# How a nanobody meets the strand and helices of a DJ-1/PfpI protein

The surface covered by this nanobody consisted of a short, hydrophobic β-strand and the helices on either side of it, in a DJ-1/PfpI family protein from Paenibacillus odorifer. In the starting model, the nanobody's CDR3 loop paired with the strand through backbone hydrogen bonds, framework residues lay against one helix, and CDR2 reached the other. All structures and changes in binding described here were computed predictions, with nothing measured at the bench.

Target sequence: MRKEVLMFLSNGYADWESGYISAELNKPESEYKVSTVALTSDNVKSMGGFTVVPDYTIDSLPAQYEMLILIGGTGWKDNSAITPVIEKCLQESVPIAAICDATTFFG

Starting nanobody: QVQLVESGGGLVQAGGSLRLSCAVSGRTDRSYLLGWFRQAPGKEREFVATIGWSSGRTLYADSVKGRFTISRDTAKNMVFLQMNSLKIEDTALYYCAVMLLKPPDPNIIVITEYYWGQGTQVTVSS

Co-folded model of the target and the binder:
Amino acid sequence: MRKEVLMFLSNGYADWESGYISAELNKPESEYKVSTVALTSDNVKSMGGFTVVPDYTIDSLPAQYEMLILIGGTGWKDNSAITPVIEKCLQESVPIAAICDATTFFG
Amino acid sequence: QVQLVESGGGLVQAGGSLRLSCAVSGRTDRSYLLGWFRQAPGKEREFVATIGWSSGRTLYADSVKGRFTISRDTAKNMVFLQMNSLKIEDTALYYCAVMLLKPPDPNIIVITEYYWGQGTQVTVSS
Repeated sequence: MRKEVLMFLSNGYADWESGYISAELNKPESEYKVSTVALTSDNVKSMGGFTVVPDYTIDSLPAQYEMLILIGGTGWKDNSAITPVIEKCLQESVPIAAICDATTFFG
Repeated sequence: QVQLVESGGGLVQAGGSLRLSCAVSGRTDRSYLLGWFRQAPGKEREFVATIGWSSGRTLYADSVKGRFTISRDTAKNMVFLQMNSLKIEDTALYYCAVMLLKPPDPNIIVITEYYWGQGTQVTVSS
């Protein structure tokens, strides 16, 4: 079974950040698979104009996953609802990566 | 090698206060999040609070908001947890932790390294 990596996307997310990572991790030879997470079940629109249907919401996450990746974008100040997910990752020593604007959540 | 030494635990009556300290030593050429976690017997480790080393930005678990305050002294490489209005359910082994080493890219933060102290016991009696 491939190990699941969660990629958090919010409106205005940076396509190049998500695109490079998901393309690499979803390669057939990879031991990983990438699933998308959003704050709600509403579709997410990228900075580049793509519309993504999230695989999960913050309220419907799988019980186990290998890593949480926080993709940057223009709306990061509005993502405070991700806080409980981040707290749980810290509690369980689940790796977290934050890119560009998403790093501001950590200071 | 990062080393963490907690102190300040003890026995206290419900409603009382304690101040925990954590000294951080060893090679810490980067720092990002420092924090406190706790584990009661038979329970999973629980997030309590974190503070950004440079920014001072804090996060608190809902169960401790308004009662606990995390702070740090960057000159002395120390982090503190002021615990007020203590409840019996706050009884636990409290761990200091360093989470995240600053990567070489300033636009990326990766938290894959968790360094833990040995813990300091807090016991709240009725």

Residues are numbered sequentially along each chain, without an antibody numbering scheme. Each variant was made by substitution in the baseline, meaning the best nanobody up to that point.

## CDR2 and the CDR3 strand

R57L changed a CDR2 arginine that hydrogen-bonded to the backbone of target T104 and F105. The variant was expected to be a weaker binder than the starting design. It had no reliable modelled pose, but a leucine side chain cannot donate hydrogen bonds, so losing those links was a plausible cause.

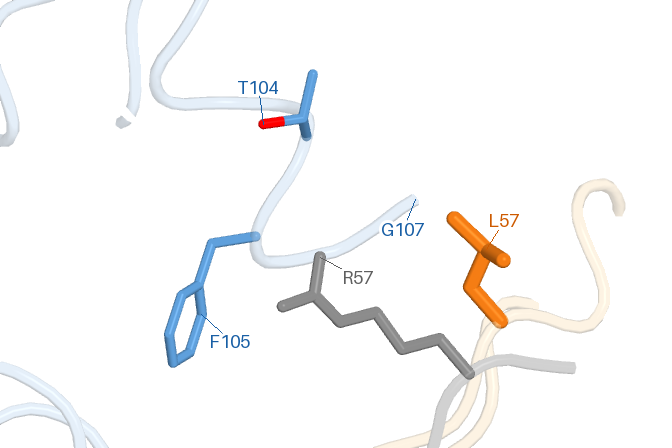
R57L beside target T104, F105 and G107, with the old side chain in gray, the new one in orange and target residues in blue. Only one of the repeated predictions is pictured each time, with dashes for its possible hydrogen bonds; the text follows the consensus of the predictions, so the two can differ.

R57Q came together with I109G and Y114F in CDR3. Nanobody I109 paired its backbone with target A98 and rested on target T103, while nanobody Y114 lay against target L90 and S93 and hydrogen-bonded to the backbone of target V94. Predicted binding weakened, and the combination was dropped. The complex was too uncertain to interpret. Glutamine's shorter reach or glycine's flexibility within a strand could have mattered, but the effects could not be separated.

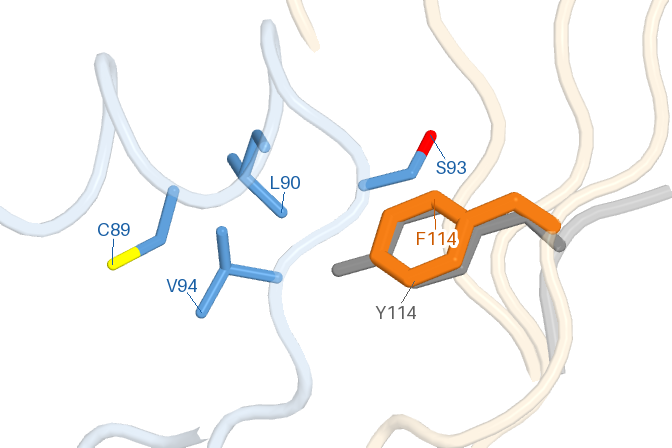
Y114F, one of this variant's substitutions, with target C89, L90, S93 and V94.

I111V shortened a CDR3 residue that paired with the backbone of target I96 and set its side chain against target I96 and F106. This was expected to give a weaker binder. No dependable pose emerged. Since valine keeps the branching and strand preference of isoleucine, the missing carbon may have been needed to fill the hydrophobic space.

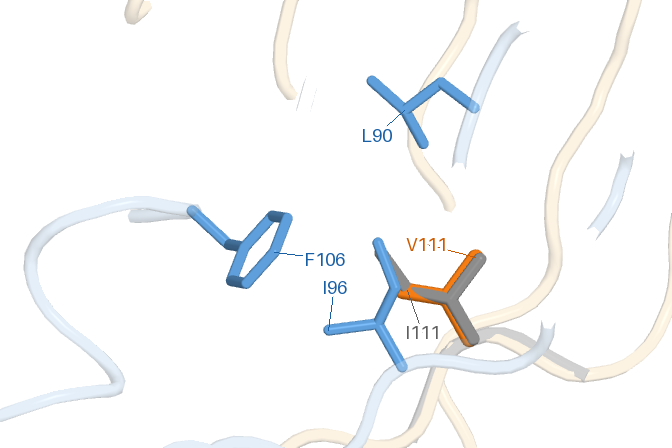
I111V among target L90, I96 and F106.

I111Y put an aromatic ring at the same site, where isoleucine met target I96 and F106. The prediction was again for a weaker binder, with no trustworthy placement. Taken with valine, this suggested a space suited to isoleucine's size and shape, where tyrosine was probably too bulky or too polar.

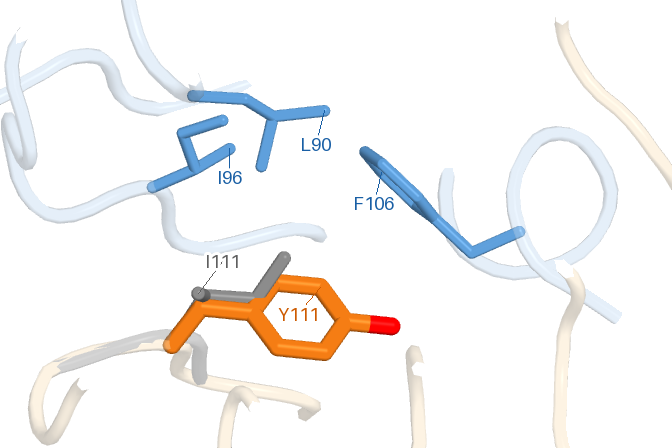
I111Y with target L90, I96 and F106.

## CDR3 position 114 and the other loop contacts

The next variant combined L33V, R57P and Y114R. In CDR1, L33 only grazed target F106, while the nanobody's R57 and Y114 made their hydrogen bonds to the target backbone. It was expected to bind more weakly, and its contacts could not be established. Proline removes a hydrogen bond donor and restricts the backbone, and arginine would bring charge near target L90, but no single substitution could be blamed.

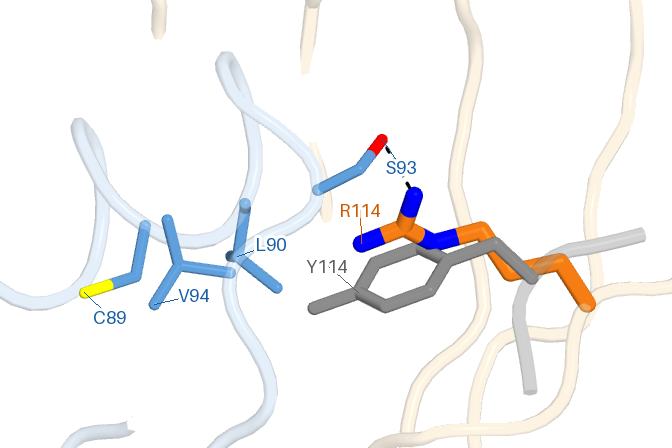
Y114R beside target C89, L90, S93 and V94.

I108F, I109L and Y114F all fell within CDR3. I108 had brushed target A98 and T103, I109 had engaged the same pair more closely, and Y114 had met target L90, S93 and V94. Predicted binding was about the same, so the starting design remained the baseline.

In the model, nanobody F108 reached target I99, and L109 kept the strand pairing while adding contact with target F106. Nanobody F114 lacked the hydroxyl for a hydrogen bond but lay against target L90, S93 and V94. Elsewhere, nanobody R45 gained a hydrogen bond to the backbone of target Q91, and nanobody M99 met target L90. These hydrophobic replacements seemed tolerated as a group, although the added contacts brought no net benefit.

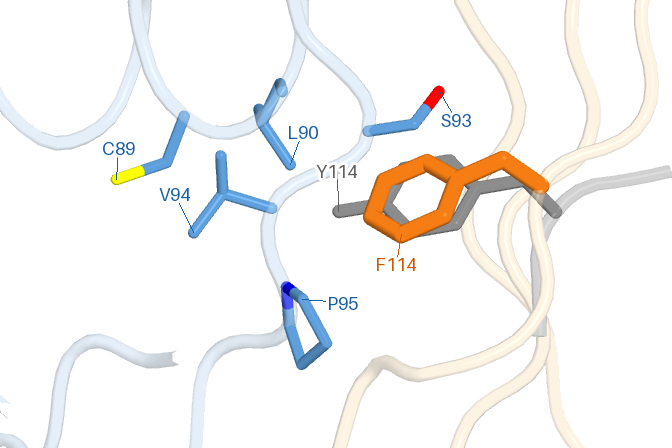
Y114F with target C89, L90, S93, V94 and P95.

T28I, R57K and Y114H changed one residue in each CDR. T28 had no consistent target contact, R57 bonded to the backbone of target T104 and F105, and Y114 sat against target L90 and S93. A weaker binder was expected, and the baseline stood. The pose was unresolved. Histidine's smaller, more polar ring might have suited the target leucine poorly, though this variant did not isolate it.

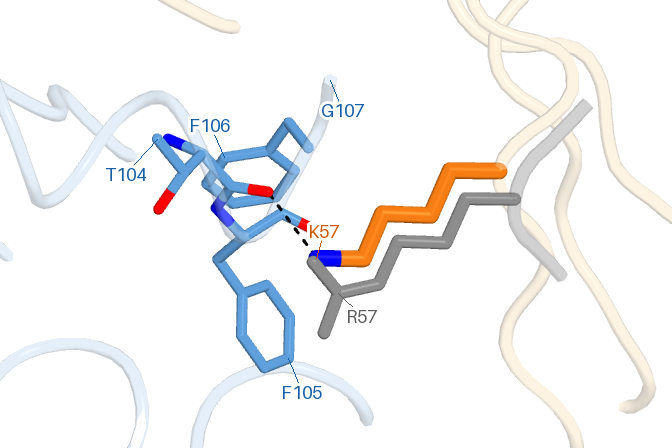
R57K near target T104, F105, F106 and G107.

Y114N alone exchanged the ring lying on target L90 and S93 for a small amide. This variant was also expected to be a weaker binder. It could not be placed with confidence, but the result suggested that hydrogen-bonding ability was no substitute for a broad, nonpolar ring face.

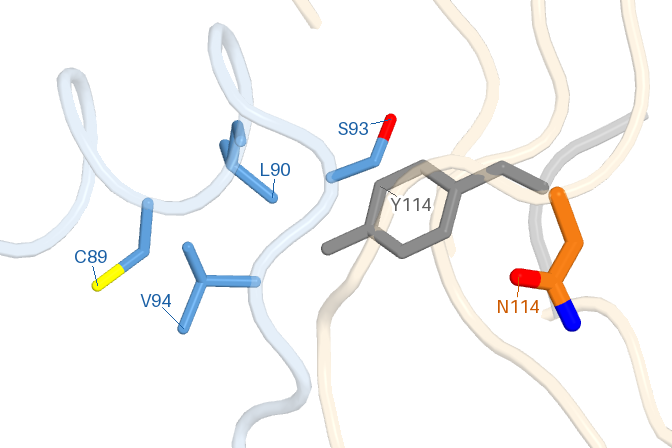
Y114N laid onto the baseline's pose, with target C89, L90, S93 and V94.

R57K and Y114F were next combined with V110L, which enlarged a CDR3 residue resting on target A97. The original arginine and tyrosine both hydrogen-bonded to the target backbone. The result was expected to be a stronger binder, and all three substitutions entered the baseline.

Nanobody K57 kept the bonds to target T104 and F105 and lay against target F105 and G107. L110 stayed on target A97, and F114 spread across target L90, S93, V94 and P95. Nanobody R45 gained a bond to the backbone of target Q91, and nanobody I109 reached target F106, while nanobody T112 lost contact with target P95. Better hydrophobic fit with a donor retained in CDR2 was a reasonable explanation, but the credit belonged to the set, since R57K and Y114F had each appeared in variants that brought no gain.

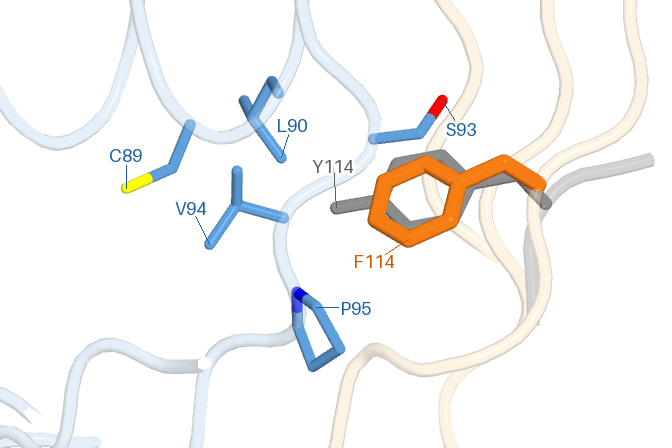
Y114F, made alongside R57K and V110L, with target C89, L90, S93, V94 and P95.

## In and around the hydrophobic patch

I108E placed an acid where the CDR3 isoleucine had made only glancing contact with target A98 and T103. It was expected to be a far weaker binder than the new baseline. With no credible pose, the contacts offered no explanation. One possibility was that a negative charge was costly so close to the target's nonpolar strand.

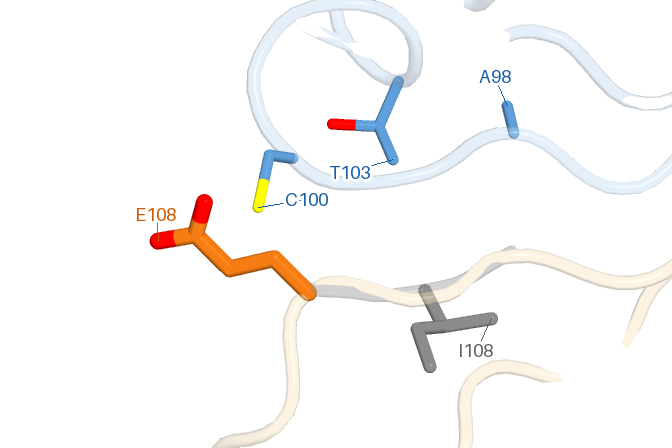
I108E near target A98, C100 and T103.

L33E altered the CDR1 leucine, which in this baseline sat against target L90 and F106. Predicted binding fell sharply, and the arrangement of the complex was uncertain. A carboxylate between those hydrophobic side chains would probably have given up water without gaining a polar partner.

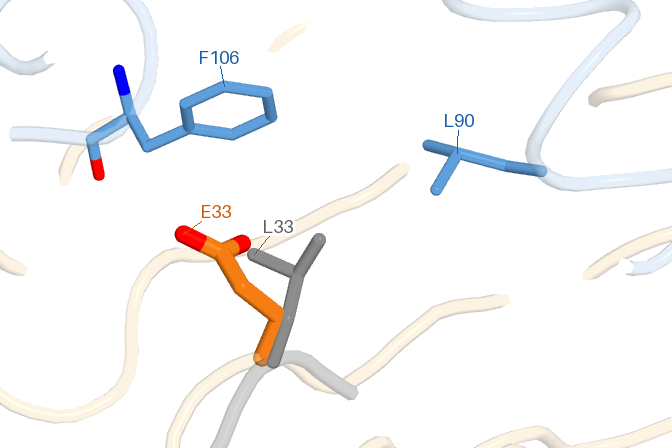
L33E superimposed on the baseline's pose, beside target L90 and F106.

T50L and S55Y in CDR2 accompanied I111R in CDR3. T50 had skimmed target L90, S55 had lightly touched target F106 and G107, and I111 had nestled among target L90, I96 and F106. A much weaker binder was expected, and no reliable contacts could be assigned. Arginine in that hydrophobic space was a natural suspect, given the valine and tyrosine results, although the larger CDR2 side chains could also have interfered.

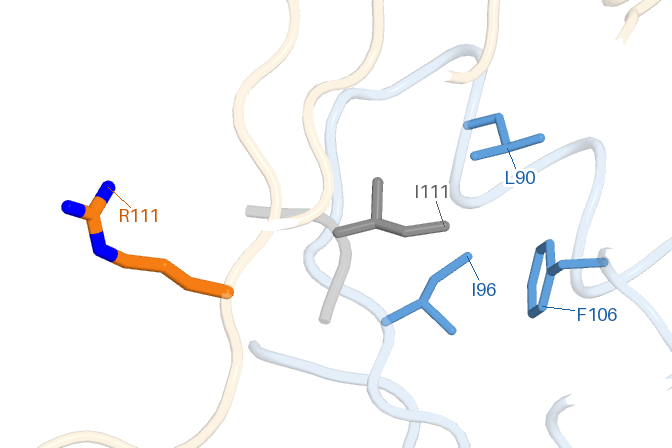
I111R laid onto the baseline's pose, with target L90, I96 and F106.

## CDR2 and the target helices

G52V added a side chain to a CDR2 position that had no persistent contact with the target. The variant was expected to be a stronger binder and became the baseline. The valine made just a faint contact with target F106, too little to explain the gain clearly. It may have filled a small gap or steadied CDR2, since valine allows far fewer backbone conformations than glycine.

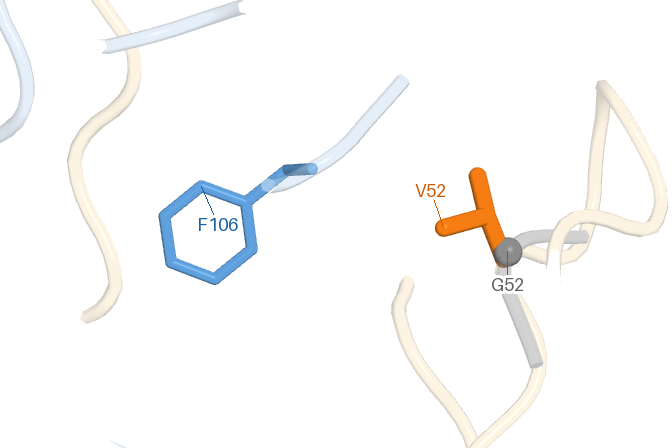
G52V beside target F106.

L59N replaced a CDR2 leucine that bridged target T83 and F105, one from each helix. Binding was predicted to weaken, so leucine stayed. The asparagine made no lasting target contact, and in CDR3, I109 lost contact with target F106 and I111 with target L90. The two side chains are similar in size, which pointed to leucine's nonpolar surface as the useful feature.

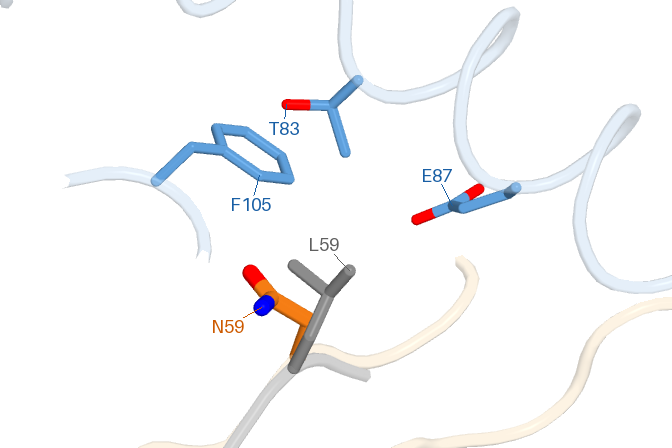
L59N with target T83, E87 and F105.

## The outer parts of CDR3 and CDR1

I108T put a small polar residue at the CDR3 position that brushed target A98 and T103. It was expected to bind about as well as the baseline and was not carried forward. Threonine lightly touched target A98, I99 and T103, and a salt bridge between nanobody E44 and target K88 disappeared. The position evidently did not need a large hydrophobic group, which made charge the likelier problem with glutamate.

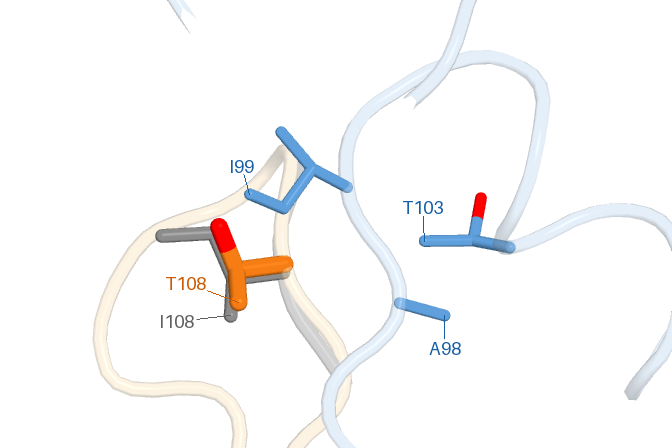
I108T near target A98, I99 and T103.

P103R changed a proline in the nanobody's CDR3 that had no regular contact with the target. This variant was expected to be a far stronger binder, and it became the baseline. The contacts did not explain why: arginine also lacked a steady partner, and nanobody I111 even lost its contact with target L90. Removing proline might have let the loop settle more favorably, or the positive charge might have complemented a target sequence rich in acidic residues.

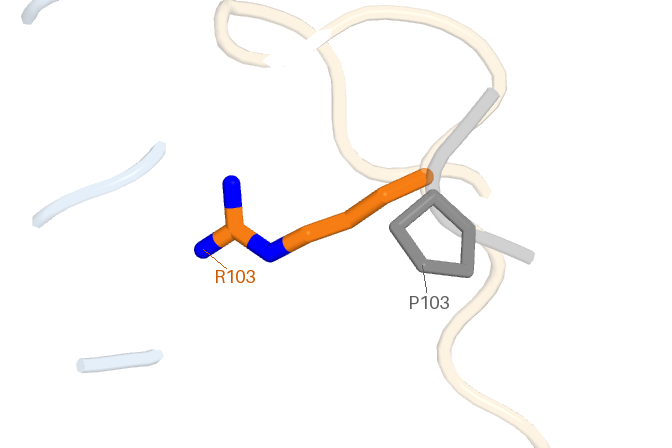
P103R in the nanobody, with no target residue close enough to be drawn.

T28I was then made on its own, at the CDR1 position with no consistent target contact. Predicted binding was essentially unchanged, and the baseline kept threonine. Isoleucine likewise found no stable partner, as would be expected for a site outside the interface.

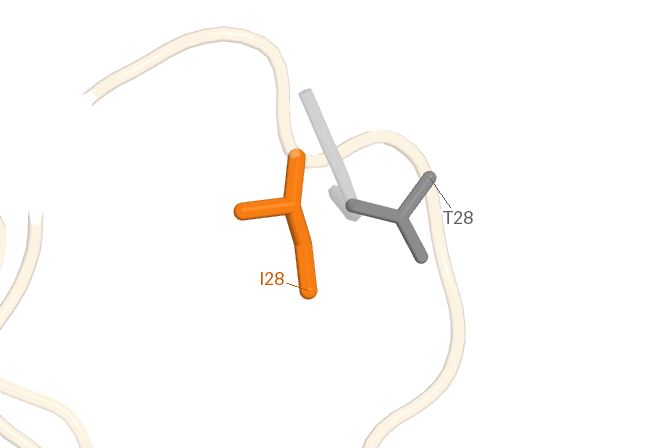
T28I in the nanobody, with no target residue near enough to show.

## The whole interface

The best design carried G52V, R57K, P103R, V110L and Y114F. It was expected to be a far stronger binder than the starting nanobody, and its interface was modelled with confidence.

Final nanobody: QVQLVESGGGLVQAGGSLRLSCAVSGRTDRSYLLGWFRQAPGKEREFVATIVWSSGKTLYADSVKGRFTISRDTAKNMVFLQMNSLKIEDTALYYCAVMLLKRPDPNIILITEFYWGQGTQVTVSS

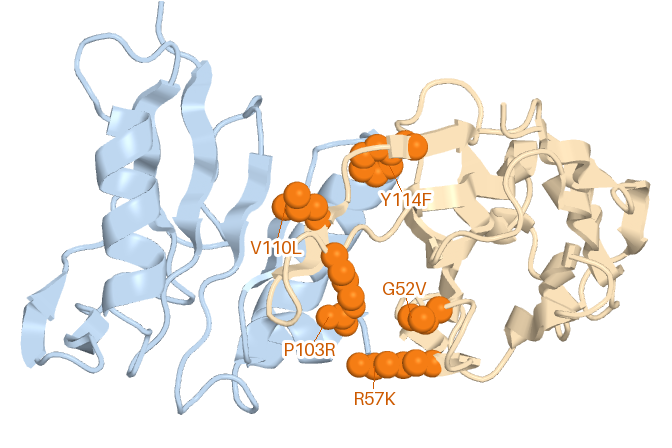
The final complex, with the target in pale blue, the nanobody in pale orange and the side chains that differ from the start as orange spheres.

For this target, the predictions favored a CDR3 that ran alongside the strand, with nanobody N107, I109 and I111 pairing their backbones with target C100, A98 and I96. Nonpolar side chains surrounded that pairing: isoleucine at 111 against target I96 and F106, leucine at 110 on target A97, leucine at 33 on target L90 and F106, and leucine at 59 across target T83 and F105. Position 114 suited a phenylalanine or tyrosine ring, and position 57 a long, positively charged donor able to reach the backbone of target T104 and F105. Framework residues F37, R45, F47 and W116 gathered around target Q91, though they were never varied.

At the margins, the predictions favored valine at nanobody position 52 and especially arginine at 103, for reasons that remained uncertain. They argued against glutamate at 33 or 108, asparagine at 59 or 114, leucine at 57, and either trimming the isoleucine at 111 or replacing it with something bulky.